# Designing a nanobody against a spore coat protein

The target is a spore coat protein from Bacillales.

Target sequence: MNDDKKKLEEVLSHSLEVEEDLMRTYLITADNIHDDAELKNRLENFAEGNAKRTDQLMNELKELKDK

Starting nanobody: EVQLVESGGGLVQPGGSLRLSCAASGRSLSNYVMAWYRQAPGKGRELVAGINRDGNTKYADSVKGRFTISRDNAKNTLYLQMNSLRPEDTAVYYCAAIPGRGYRSLTPSERIFAYWGQGTLVTVSS

Structure prediction before any mutation:
């Protein structure tokens, strides 16, 4: 019972870190694109998705700890 | 190459005020998310305040109502006005930045920031 909660916390925490790393990567990469507005915009949209999932994962972790 | 340099730290009595500055160079940071972090001795870094390119702000609960983040894009400079200072505000204060857009880029995680200053020490003590 406690082992399952711990495993879930670890998965969610790791997923949060991955989303944050991707967000950072996409934002830096998009900032350096000068001649492909479509790709720049796509990467910025990916980063917005990463940020949204980061918010959701933080909420899930908070709910899990409060149980 | 983006460089961030903090200034304005020092020794101040409880109840006092300081204004920190973070001068940016290398490129204009008007379209960046910027933030102030602080690190007390023996502690991890924690978010103090953030501001996105639209001017929307976020504050740590411990500083709300006392600290104000702002920026002057013409001077490429980020500010932190700190009022009603307390001994627990004693820390090294860091400026941080990442390219970004939109509100949701103001997460509390230091992991997302690409550029960091070297810090300026604020000591609040009698």

Every structure and outcome here is a model's prediction, untested by experiment.

## CDR3 and the target's acidic patches

Binder Arg111 (numbering is sequential along each chain) lies in the CDR3 loop, touching target Glu17 and Glu20 and forming a salt bridge with Asp21. What does R111H do?

Prediction: The variant ranks lower than the start, which remains the incumbent, or best design so far. No reliable bound structure emerges. Histidine, shorter and mostly neutral, probably serves this acidic patch less well.

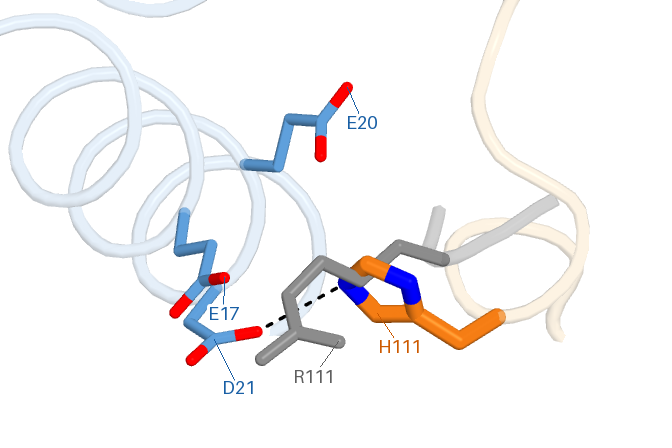
R111H beside target Glu17, Glu20 and Asp21, with the old side chain gray, the new one orange and target residues blue. These views use one predicted model apiece and draw its polar contacts as dashes; the text follows the consensus of the predictions, so the two can differ.

Binder Gly102 and Ser105 make no lasting target contact. How does G102R+S105N fare?

Prediction: Predicted affinity rises, and both mutations are kept. Arg102 forms salt bridges with target Glu44 and Glu48 and a hydrogen bond with Asn45, while binder Asn105 hydrogen-bonds to target Asp55. Either longer side chain may help by reaching unused partners.

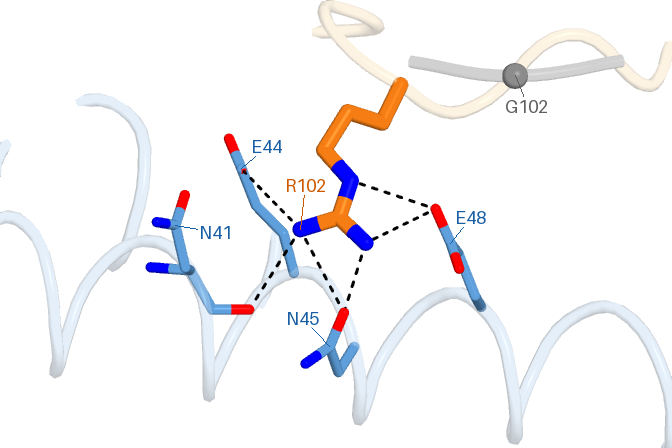
G102R with target Asn41, Glu44, Asn45 and Glu48.

Binder Arg102 now pairs with those glutamates, while Pro108 has no steady partner in this incumbent. What follows from R102D+P108F?

Prediction: The variant is predicted to bind more weakly. Neither new residue engages the target, and binder Asn105 loses its bond to target Asp55. The glutamates plausibly repel aspartate, though Phe108 may share the blame.

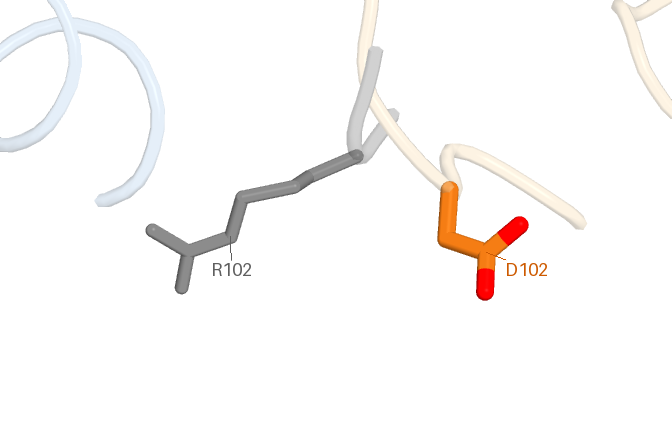
R102D, with the old binder laid onto the new pose and no target residue near enough to draw.

## Around target Met23 and Leu27

Binder Ile112 rests against target Glu20. What happens with I112Y?

Prediction: Predicted affinity falls sharply. Tyr112 lies against target Met23 instead, and binder Arg102 loses its salt bridge to target Glu44. The ring may be too bulky, displacing the loop.

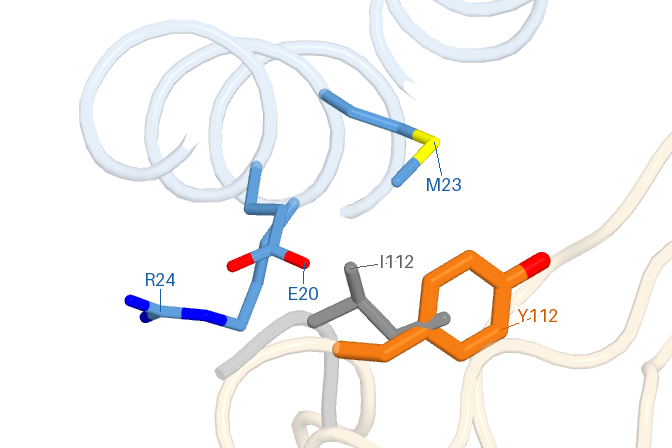
I112Y with target Glu20, Met23 and Arg24.

Binder Tyr103 touches target Met23 and Ala51. Where does Y103M rank?

Prediction: It ranks higher and becomes the incumbent. Met103 keeps only the contact with target Met23, while binder Arg101 settles against target Glu44. A flexible hydrophobic chain may let the loop seat better.

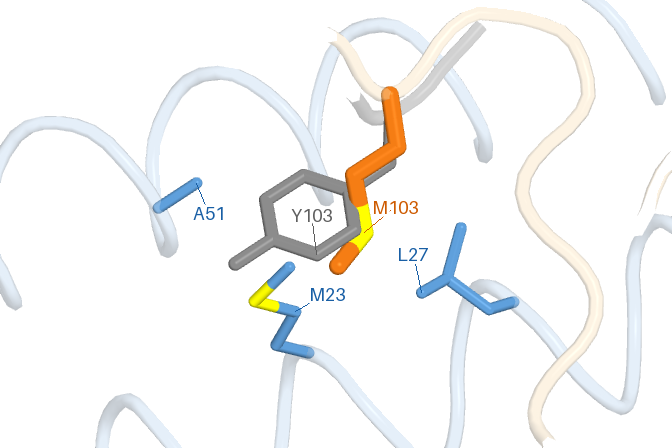
Y103M with target Met23, Leu27 and Ala51.

Binder Ile98 nestles against target Arg24, Leu27 and Ile28. What is the effect of I98M?

Prediction: Predicted affinity falls. Met98 only grazes target Met23 and Leu27, and binder Tyr32, Arg101 and Ala114 lose packing contacts. Isoleucine's branched shape seems to matter beyond its hydrophobicity.

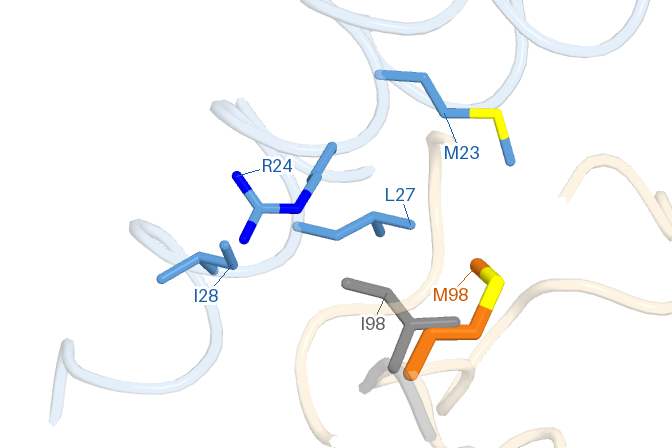
I98M with target Met23, Arg24, Leu27 and Ile28.

In this incumbent, binder Ile112 touches both Glu20 and Met23 of the target. How does I112E compare?

Prediction: It ranks far lower and cannot be placed reliably on the target. Putting a negative charge beside target Glu20 while giving up hydrophobic packing is a likely cause.

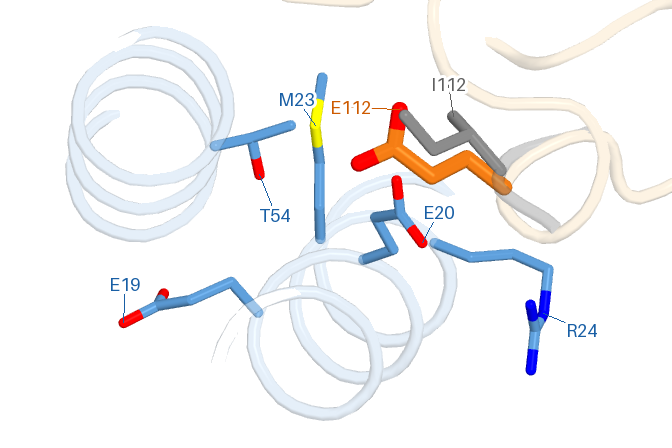
I112E laid onto the earlier design's pose, with target Glu19, Glu20, Met23, Arg24 and Thr54.

## The CDR2 loop

Binder Asp54 has no persistent contact with the target. What does D54A do?

Prediction: The variant is predicted to bind more tightly and is carried forward. Ala54 makes no steady contact either, so local contacts do not explain the gain. The effect may be indirect: binder Met103 now meets target Leu27, Ala47 and Glu48, although Arg27 and Tyr32 in the binder's CDR1 lose hydrogen bonds.

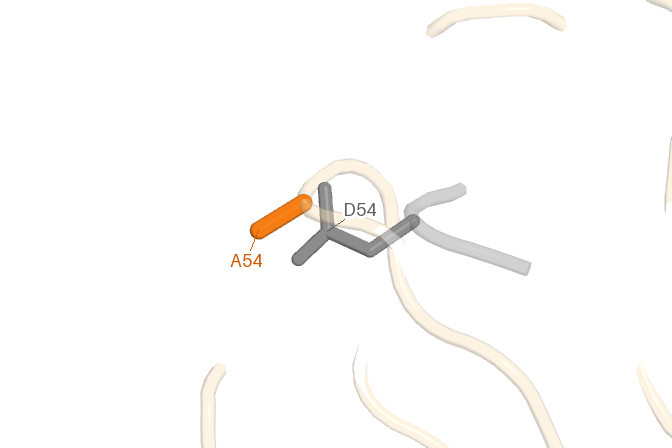
D54A, with no target residue close enough to draw.

## CDR3 along the target's helices

Binder Arg104 touches target Glu48 and bonds to it through the backbone, but sits near the target's like-charged Lys52. Binder Thr107 touches target Met23 and hydrogen-bonds to Asp55. What comes of R104G+T107V?

Prediction: Predicted affinity falls steeply. Neither replacement holds a contact, and binder Asn105 loses its contacts with target Glu48 and Ala51. Glycine may loosen the loop, and valine lacks threonine's hydroxyl; their effects cannot be separated here.

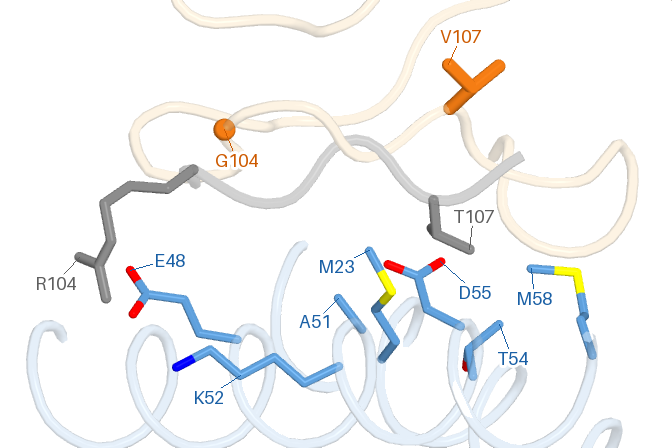
R104G+T107V with target Met23, Glu48, Ala51, Lys52, Thr54, Asp55 and Met58.

Binder Phe113 only brushes target Arg24. How does F113M fare?

Prediction: It ranks much lower. Met113 brushes the same residue, but binder Arg104 and Asn105 lose their backbone hydrogen bonds to target Glu48. The ring may support the shape of CDR3 from within.

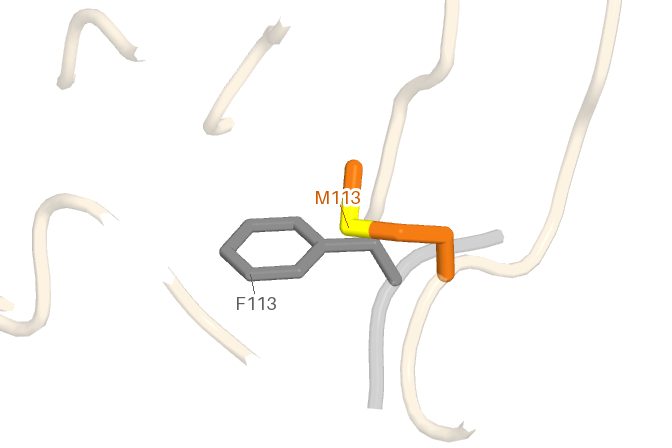
F113M, with no target residue within drawing distance.

Binder Asn105 touches target Ala51 and hydrogen-bonds to Asp55 and, through the backbone, Glu48. Binder Ser109 hydrogen-bonds to target Glu20. What about N105R+S109V?

Prediction: The variant is predicted to bind far more weakly. Arg105 forms a salt bridge with target Asp55 and adds contact with Lys52. Val109 touches target Glu20 without a hydrogen bond, so losing the hydroxyl may be costly.

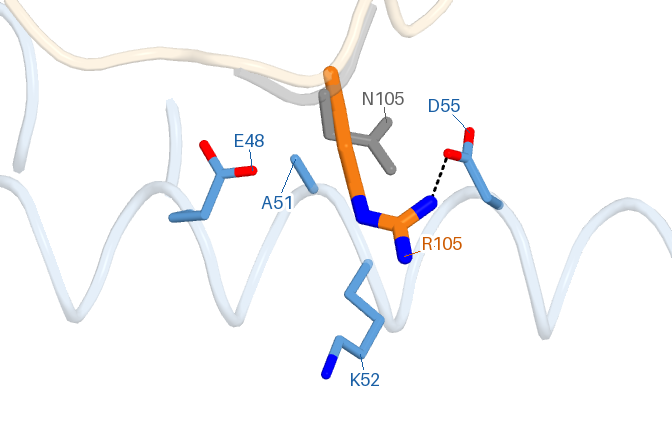
N105R with target Glu48, Ala51, Lys52 and Asp55.

Binder Arg104 holds target Glu48, and binder Ile112 lies against target Glu20 and Met23. Where does R104W+I112L rank?

Prediction: It ranks far below the incumbent. Leu112 keeps both partners, but Trp104 finds none, and binder Arg101 loses contacts with target Lys40, Asn41 and Glu44. This points toward position 104, without clearing the leucine.

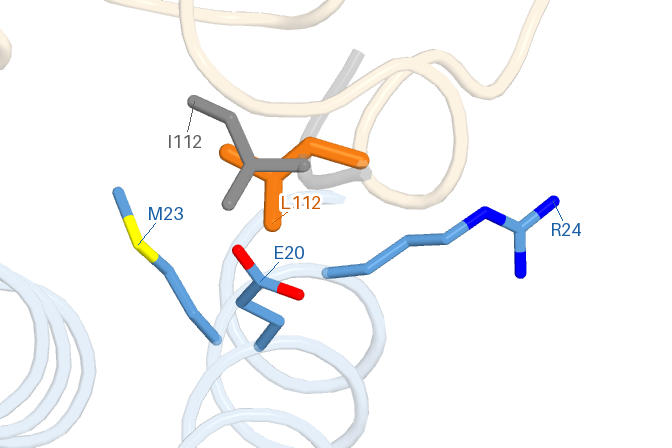
I112L with target Glu20, Met23 and Arg24.

With binder Ile112 against target Glu20 and Met23, and binder Phe113 skimming target Arg24, what does I112P+F113L do?

Prediction: Predicted affinity falls a long way, and no dependable binding arrangement is found. Proline may distort the backbone, and removing the ring may further unsettle the loop.

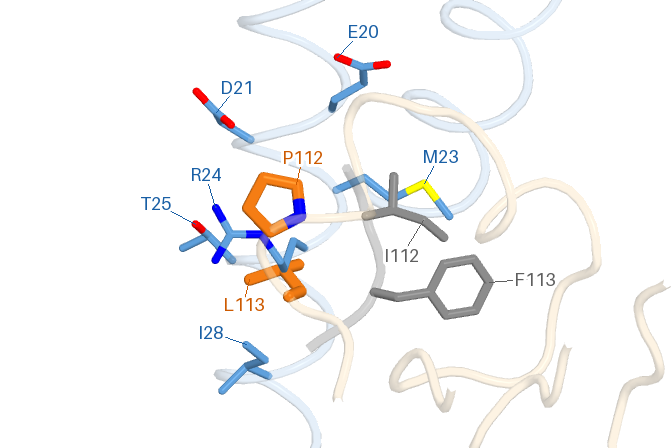
I112P+F113L laid onto the earlier design's pose, with target Glu20, Asp21, Met23, Arg24, Thr25 and Ile28.

Binder Asn105 contacts target Glu48, Ala51 and Asp55. What does N105R do alone?

Prediction: Predicted affinity is about unchanged, and the incumbent stays. Arg105 again forms a salt bridge with target Asp55, perhaps offset by lying against the target's positive Lys52. This suggests that S109V drove the loss in N105R+S109V.

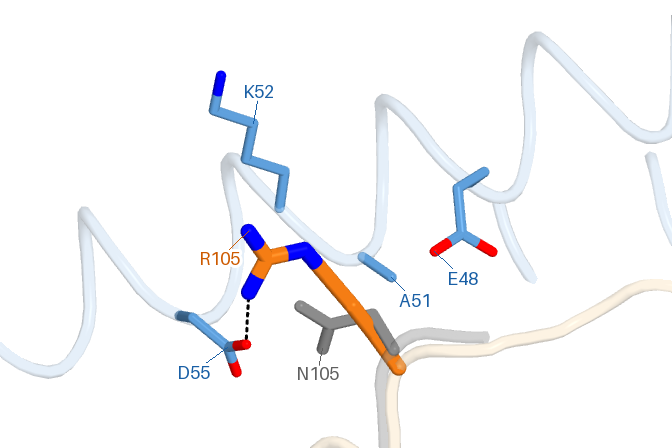
N105R beside target Glu48, Ala51, Lys52 and Asp55.

Binder Ile98 sits against target Arg24 and Leu27, while binder Arg102 hydrogen-bonds to target Asn41 and Asn45 and pairs with Glu44. How does I98T+R102Q compare?

Prediction: It is predicted to bind much more weakly. Thr98 hardly reaches target Leu27, and Gln102 hydrogen-bonds to target Asn41 and Glu44 without a salt bridge. Lost packing and lost charge could both contribute.

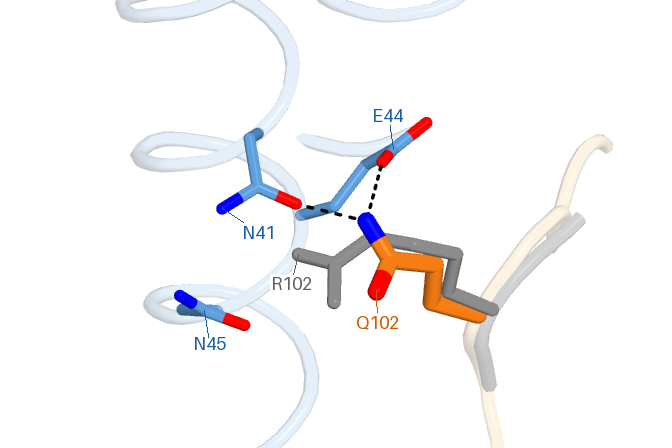
R102Q with target Asn41, Glu44 and Asn45.

Binder Pro108 now rests on target Met58. What happens with P108F alone?

Prediction: The variant ranks lower. Phe108 makes no stable contact, and binder Asn105 loses its backbone bond to target Glu48. Proline's compact, rigid ring probably helps shape this stretch.

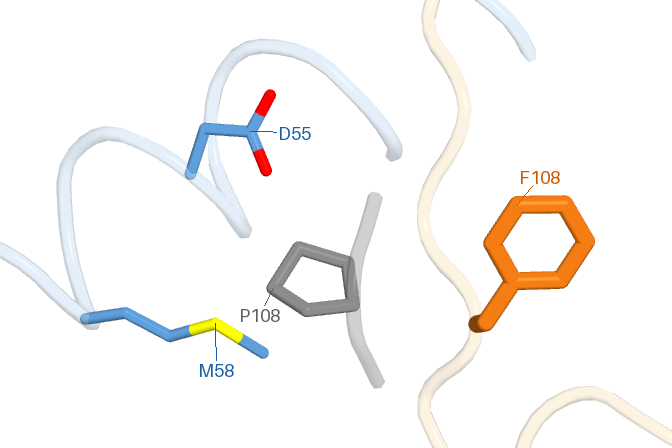
P108F with target Asp55 and Met58.

Binder Arg102 engages target Asn41, Glu44 and Asn45, and binder Asn105 engages target Glu48, Ala51 and Asp55. What follows when R102G+N105S restores the starting residues?

Prediction: Predicted affinity falls sharply. Gly102 scarcely meets target Glu44, and Ser105 bonds to target Glu48 but misses Asp55. Reach again appears to matter, though neither mutation is isolated.

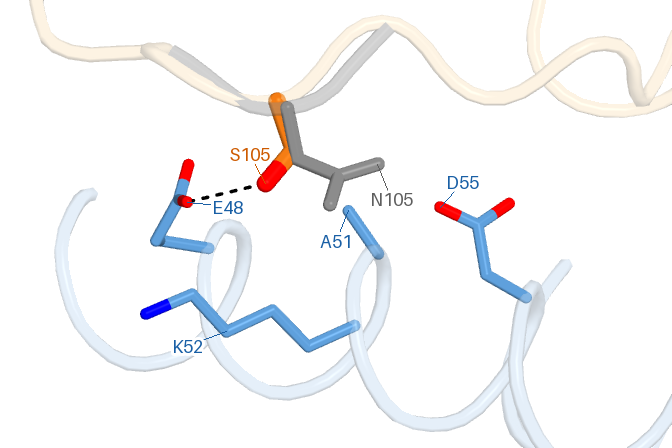
N105S with target Glu48, Ala51, Lys52 and Asp55.

## The whole interface

The best design carries G102R+S105N+Y103M+D54A. It ranks far higher than the start, and its interface is modelled with confidence.

Final nanobody: EVQLVESGGGLVQPGGSLRLSCAASGRSLSNYVMAWYRQAPGKGRELVAGINRAGNTKYADSVKGRFTISRDNAKNTLYLQMNSLRPEDTAVYYCAAIPGRRMRNLTPSERIFAYWGQGTLVTVSS

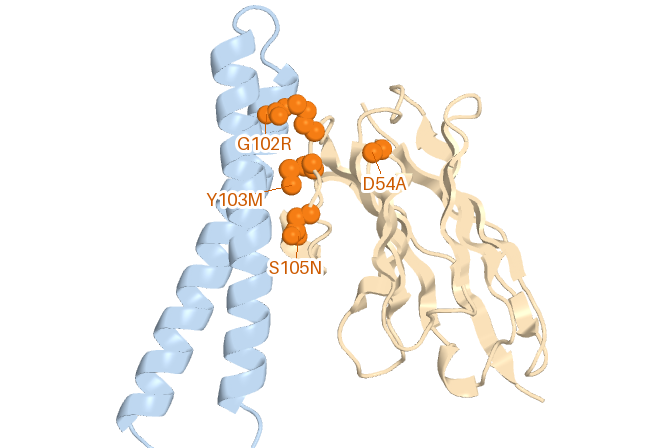
The final complex, with the target pale blue, the binder pale orange and side chains that differ from the start as orange spheres.

The predictions favor a binder whose CDR3 brings positive charge to the target's acidic patches: Arg101 and Arg102 at target Glu44, and Arg111 at target Glu20 and Asp21. They also favor hydrogen-bond donors, with Ser109 facing target Glu20, Asn105 and Thr107 facing target Asp55, and backbone bonds linking binder positions 104 and 105 to target Glu48. Arginine at 105 brings no clear gain.

Among hydrophobic residues, shape appears to count. The preferred set is branched Ile98 at target Arg24 and Leu27, Ile112 at target Glu20 and Met23, flexible Met103 at target Leu27 and Ala47, and Pro108 at target Met58. Binder Phe113 and Ala54 are favored despite little or no direct contact.

The predictions argue against acidic residues facing the target's glutamates, aromatic rings at binder positions 108 and 112, and mutations that remove the interface hydroxyls or are likely to disturb the shape of CDR3.